The target is an RNA polymerase sigma-70 region 2 domain-containing protein from the PVC group.

Target sequence: MQSLTPKEMDELVARVQRGDTAAFGDIVAEVQHDVRVFISTYASSASMIDEVLQAALVTCYQNIGQYELRGTFISWLKGIAKNTLRKELQQRSRQVAVEQDSLERVMIENSMIVLEQAEEDPRATRLSDCIAKLPQDLRSLLERKYIENIPVKSLAASLARKESWILVTLFRIRETLRICVSRGAA

Starting binder: NRERYVRIVIILIGMAEDYVFPTVLSLLEESDGDDSEESAEEYVEQFIRRIREAAASGNLVRLLFRIVFR

The predicted pose of the binder on its target:
Amino acid sequence: MQSLTPKEMDELVARVQRGDTAAFGDIVAEVQHDVRVFISTYASSASMIDEVLQAALVTCYQNIGQYELRGTFISWLKGIAKNTLRKELQQRSRQVAVEQDSLERVMIENSMIVLEQAEEDPRATRLSDCIAKLPQDLRSLLERKYIENIPVKSLAASLARKESWILVTLFRIRETLRICVSRGAA
Amino acid sequence: NRERYVRIVIILIGMAEDYVFPTVLSLLEESDGDDSEESAEEYVEQFIRRIREAAASGNLVRLLFRIVFR
Repeated sequence: MQSLTPKEMDELVARVQRGDTAAFGDIVAEVQHDVRVFISTYASSASMIDEVLQAALVTCYQNIGQYELRGTFISWLKGIAKNTLRKELQQRSRQVAVEQDSLERVMIENSMIVLEQAEEDPRATRLSDCIAKLPQDLRSLLERKYIENIPVKSLAASLARKESWILVTLFRIRETLRICVSRGAA
Repeated sequence: NRERYVRIVIILIGMAEDYVFPTVLSLLEESDGDDSEESAEEYVEQFIRRIREAAASGNLVRLLFRIVFR
């Protein structure tokens, strides 16, 4: 069940941070399906998906005190899940490498490097400024799609729109951002 | 602000994934013929090389920008 708002989710997280460990079960119940679906975009084995989910939730619990309450818990947890998957692939690399490299593994492994780096790329600041200029409803759609990883079908249903409308709108957002980012490039 | 940067990079990665993975899958699903399989393998090999080179040189965000925004 994925009905909690980001604010409501942060309220549960804050309870766990203050020592209410029973509230973590409520967090898991709220997020496990979304995180499982997210992992499945990068892994095809049901056993690997389950193992990554379990390890990510343990890591989440152990590090939950480091999460800042800014409505980003789901994206923070998905970042943990991606890192967990990278570690699982590295542990299994001798067996997986015998069969063949997969594009999914390469993309995850190298994208995680960026998330772990301390030095920030200044082009991200330009993109952030451009996103802030979007109308609120378009910015919300972008964030729900890519940070909260909500499927297009669910976005269409929640907005009473066709899936095609969501796809066209996301494409138009990308083109608006492309122009905005290009204006900042000299 | 590290949290703001991380959110932006997550958005950029997600947008890049939306363009790359469906393209590769489409090429692989269409590769019943020899030409299609060679195109998909070549695309994957070139993309992997570009990703690894960009990551090693600290240019992965720049590459992701090119994938998504040209």

All structures and changes in binding here are predictions, not measurements.

Problem: The template, meaning the best binder so far, is initially the starting one. Its R2 hydrogen-bonds to the target backbone at L115, Q117 and A118, Y5 rests against target E120, D121 and A124, and R52 grazes V106 and N110. What do R2→Q, Y5→R and R52→K do?

Solution: Predicted binding is weaker. The binder shifts, with R5 against target E119 and K52 forming a salt bridge to D101. Q2 loses the backbone hydrogen bonds, which may outweigh the gains.

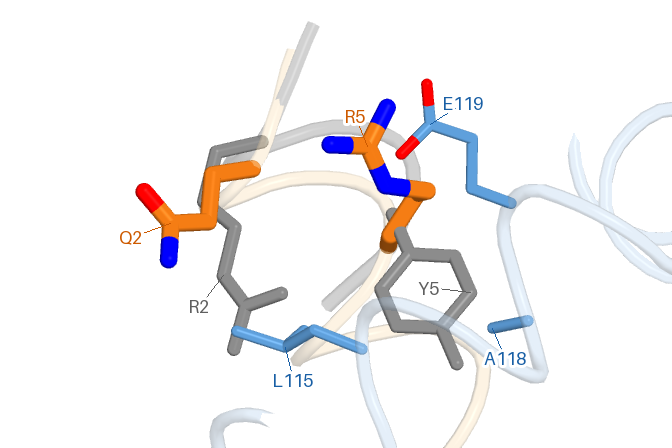
Y5→R and R2→Q near target L115, A118 and E119, with old side chains gray, new ones orange and target residues blue. These views use one predicted model apiece and draw its polar contacts as dashes; the text counts only contacts that most of the models share.

Problem: Binder I11 nestles among target I131, L142, Y146 and I147, and F69 meets L127, L177 and R178. How does I11→V with F69→Y and the peripheral R52→Q fare?

Solution: The calculation strongly disfavors it and finds no reliable placement. A shorter side chain and an added hydroxyl may both fit these greasy patches poorly.

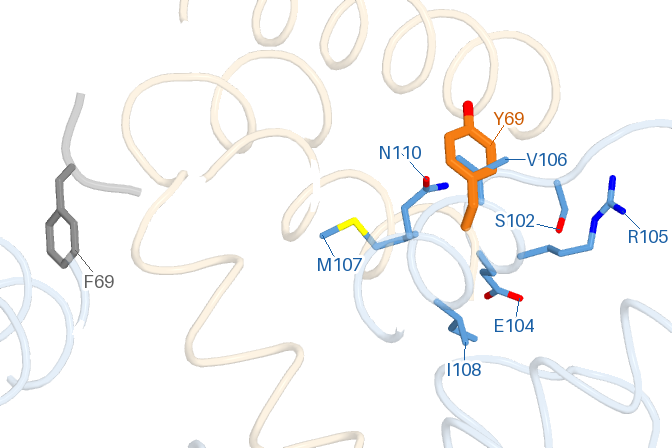
F69→Y overlaid on the template pose, with target V106, M107 and N110.

Problem: Binder I10 touches target I147, M15 lies against Y146 and R174, and D18 hydrogen-bonds to Y146. What follows from I10→L, M15→G and D18→E?

Solution: The mutant underperforms badly in silico, and its position is uncertain. Glycine removes a packing side chain and may loosen the first helix.

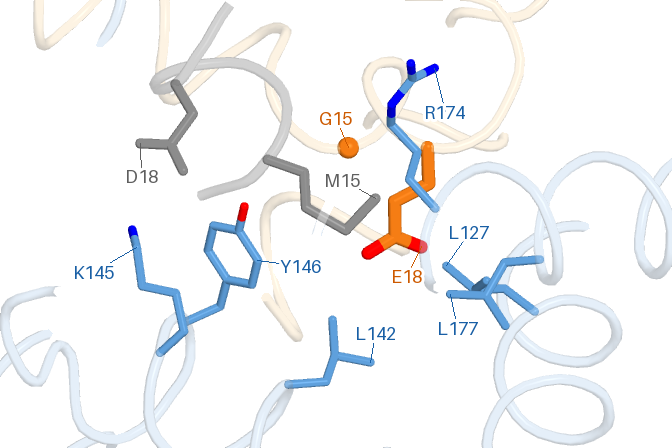
D18→E and M15→G overlaid near target K145, Y146 and R174.

Problem: Binder I8 contacts target A124, L127 and S128, Y19 hydrogen-bonds to R174, and I51 and A55 lean on N110. What about I8→A, Y19→N, I51→L and A55→L?

Solution: The predicted effect is strongly negative, leaving no dependable pose. Lost nonpolar surface at position 8 is one possible cause.

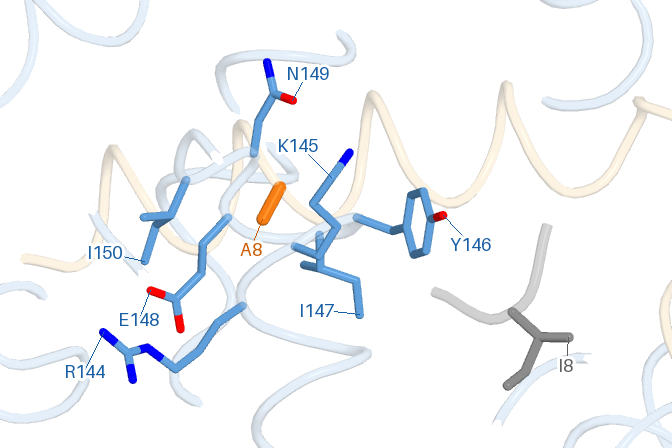
I8→A overlaid on the template pose, with target K145, Y146 and I147.

Problem: Besides I8 and I11, the first helix presents I13 to target S111, while F21 brushes L103. How do I8→F, I11→A, I13→R and F21→V compare with the template?

Solution: Predicted binding is much weaker, without a settled arrangement. Replacing three isoleucines with bulky, tiny and charged residues probably disrupts the helix's binding face.

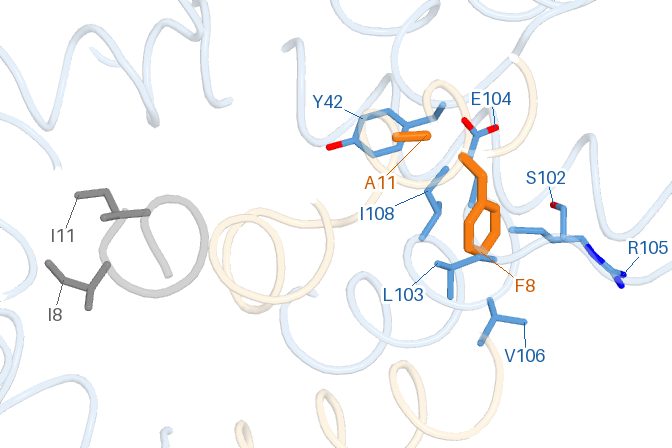
I11→A and I8→F overlaid, with target L103, E104 and V106.

Problem: Binder R7 forms a salt bridge with target E143 and touches I147, while G14 skims Y146. What happens with R7→Q and G14→T?

Solution: The pair is disfavored by the calculation, and the pose becomes doubtful. Glutamine cannot supply the charge, and threonine may crowd target Y146.

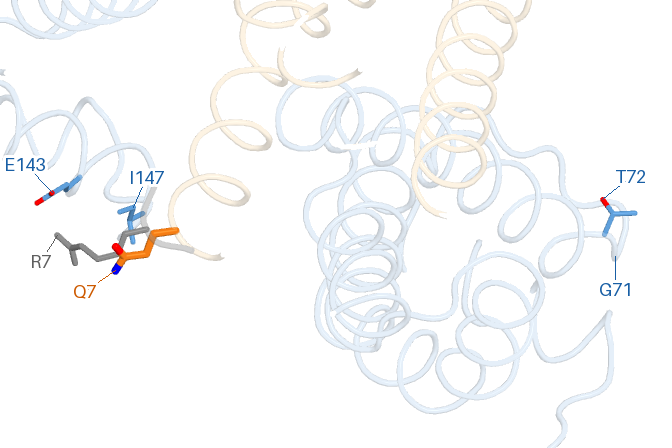
R7→Q with target E143 and I147.

Problem: Binder Y5 hydrogen-bonds to the backbone of target D121, a loop residue that V61 also touches. What is the effect of Y5→H and V61→L?

Solution: This mutant underperforms in silico. In a shifted pose, H5 moves to target L115, while L61 contacts V114 and E119 through D121, with a backbone hydrogen bond to E119. These contacts do not readily explain the loss.

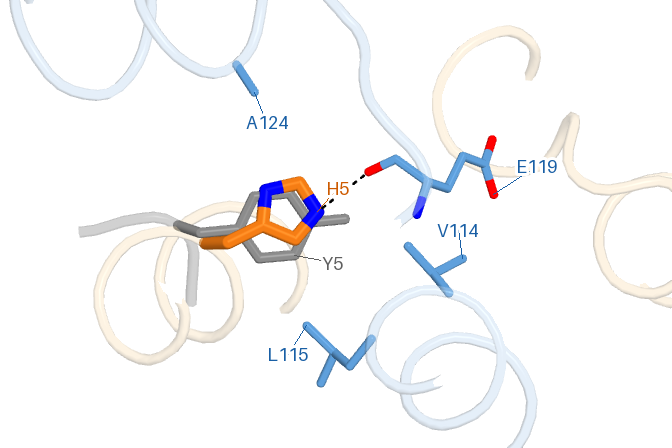
Y5→H with target V114, L115, E119 and A124.

Problem: Binder F65 sits against target R123, L127 and V181, V6 grazes L115, and E3 has no lasting contact. What comes of E3→L, V6→L and F65→R?

Solution: Predicted binding falls sharply, and no convincing complex emerges. Arginine probably suits neither the nonpolar patch nor the positive charge of target R123.

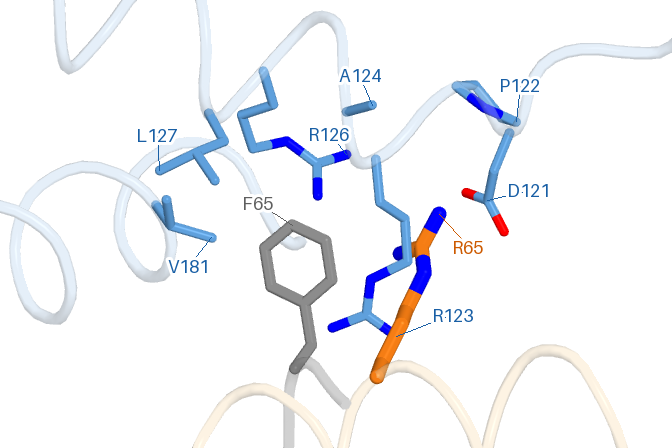
F65→R overlaid near target R123, L127 and V181.

Problem: Binder Y5 lies by target D121, I10 by I147 and F21 loosely by L103. What if Y5→R, I10→L and F21→L are combined?

Solution: The calculation disfavors this heavily and cannot place the binder reliably. The first two mutations appeared in earlier losing mutants, but neither is tested alone.

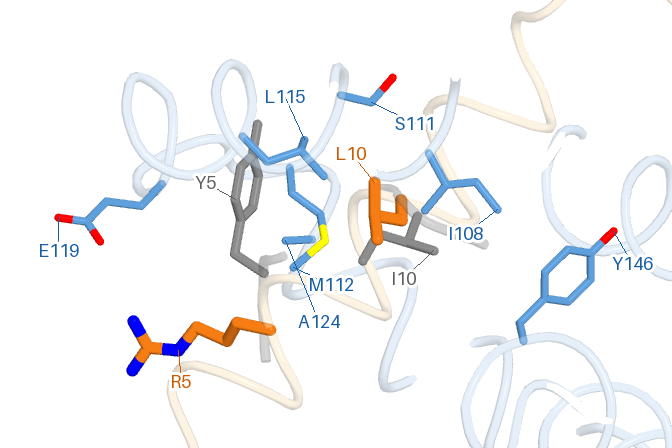
I10→L and Y5→R with target S111, L115 and E119.

Problem: Binder I8 and F69 share target L127, and I51 meets N110. Where do I8→L, I51→F and F69→Y lead?

Solution: The predicted effect is again strongly negative, with the pose unresolved. Hydrophobic character is largely preserved, suggesting that shape matters too.

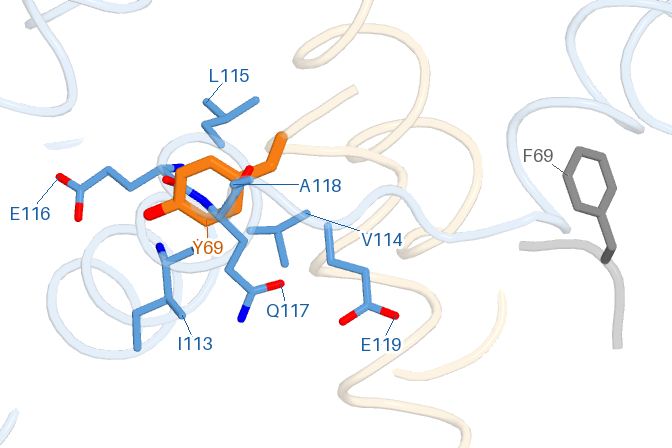
F69→Y overlaid on the template pose, with target V114, L115 and Q117.

Problem: Binder Y19 contacts target R174, F65 and F69 flank L127, and A16 has no steady partner. How do A16→F, Y19→D, F65→D and F69→W perform?

Solution: They underperform severely in silico, yielding no trustworthy placement. Aspartate might complement the target's arginines, but it likely sacrifices too much aromatic packing.

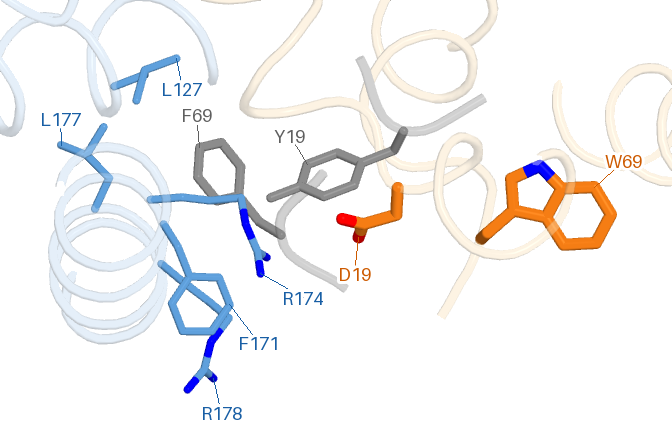
F69→W and Y19→D overlaid near target L127, R174 and R178.

Problem: Binder Y5 and V61 both touch target D121, I11 occupies the patch around L142, and P22 makes no regular contact. What results from Y5→A, I11→L, P22→D and V61→F?

Solution: Predicted binding is stronger, and this mutant becomes the template. The binder shifts, and F61 spreads across target V114, Q117, A118, D121, R123 and A124, with a backbone hydrogen bond to Q117. A5 makes little contact, D22 nothing steady, and L11 retains target L142, Y146 and I147. Binder R2 gains a salt bridge to E119. The ring at 61 may exploit room vacated by Y5, though no mutation can be credited alone.

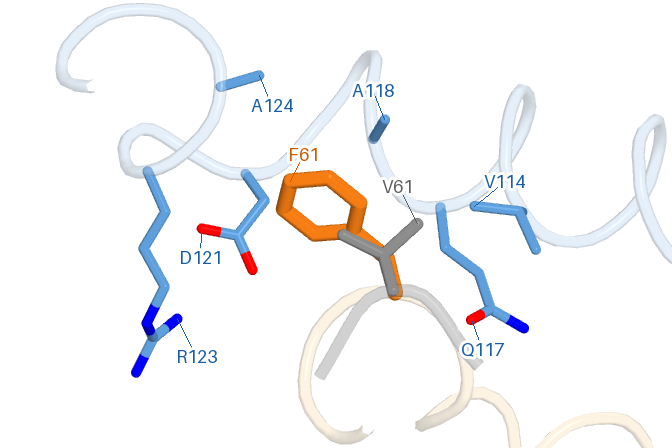
V61→F with target V114, Q117, A118, D121, R123 and A124.

Problem: In this template, E41 touches target Q95 and lies near the like-charged E99, L25 meets L89, and R52 grazes V106 and E109. What do L25→E, E41→V and R52→E change?

Solution: The mutant is favored by the calculation and is carried forward. V41 rests on target Q95 and V96, E25 loses steady contact, and E52 only skims V106. Replacing charge repulsion with nonpolar contact at 41 plausibly helps.

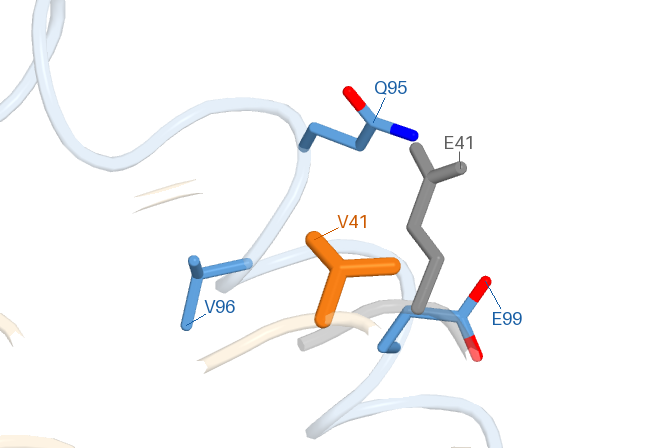
E41→V with target Q95, V96 and E99.

Problem: Binder R7 still pairs with target E143, L11 contacts L142, Y146 and I147, and F69 meets L127, L177 and R178. What about R7→S, L11→K and F69→N?

Solution: Predicted binding is far weaker, with no credible pose. Removing a salt bridge while making two hydrophobic anchors polar is the likely cause.

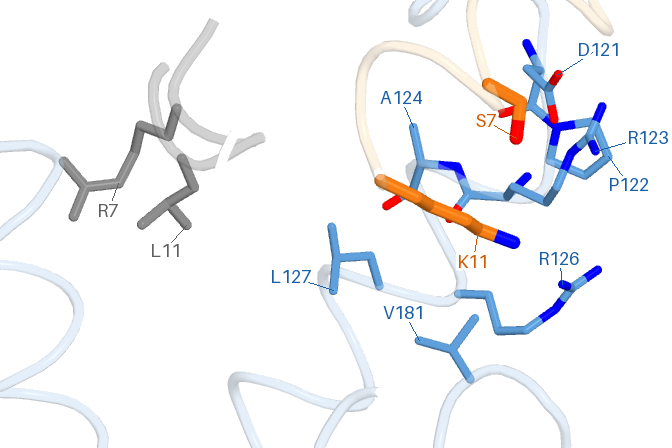
L11→K and R7→S overlaid, with target R123, A124 and L127.

Problem: Binder E45 lies against target E99, and S26 has no consistent partner. How does S26→Q with E45→R fare?

Solution: It outperforms the template in silico and replaces it. R45 forms a salt bridge with target E99, while Q26 stays off the interface. Turning repulsion into attraction probably accounts for the gain.

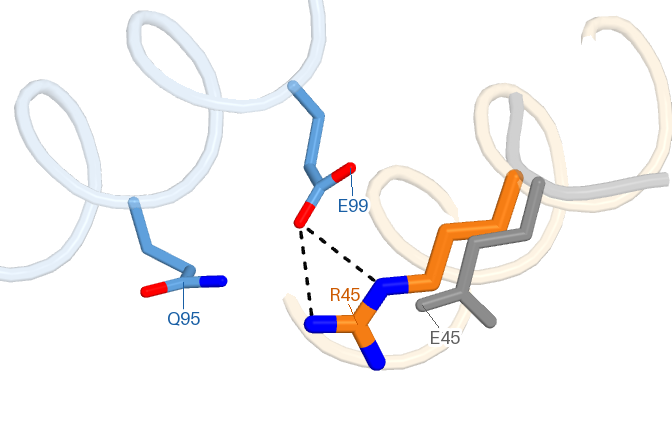
E45→R with target Q95 and E99.

The best design, predicted to bind far more strongly than the start, carries Y5→A, I11→L, P22→D, L25→E, S26→Q, E41→V, E45→R, R52→E and V61→F.

Final binder: NRERAVRIVILLIGMAEDYVFDTVEQLLEESDGDDSEESAVEYVRQFIRRIEEAAASGNLFRLLFRIVFR

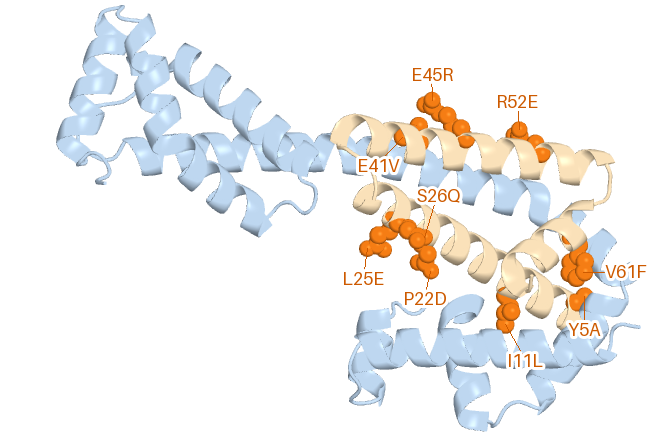
The final complex, with the target pale blue, the binder pale orange and changed side chains as orange spheres.

Because mutations come in groups, the preferences at single positions are inferences. The predictions favor a hydrophobic binder face: isoleucine at 8 against target A124 and L127, leucine or isoleucine at 11 against L142 and Y146, and phenylalanines at 65 and 69 around L127. They also favor phenylalanine at 61, paired with a small residue at 5, to cover the target from V114 to A124.

Around this core, the calculations prefer binder arginines at 2, 7 and 45 facing target E119, E143 and E99, aspartate at 18 beside K145 and Y146, and valine at 41 against V96. They argue against placing acidic side chains near target E99, shrinking binder positions 8 and 11, or putting polar or charged groups on the hydrophobic anchors.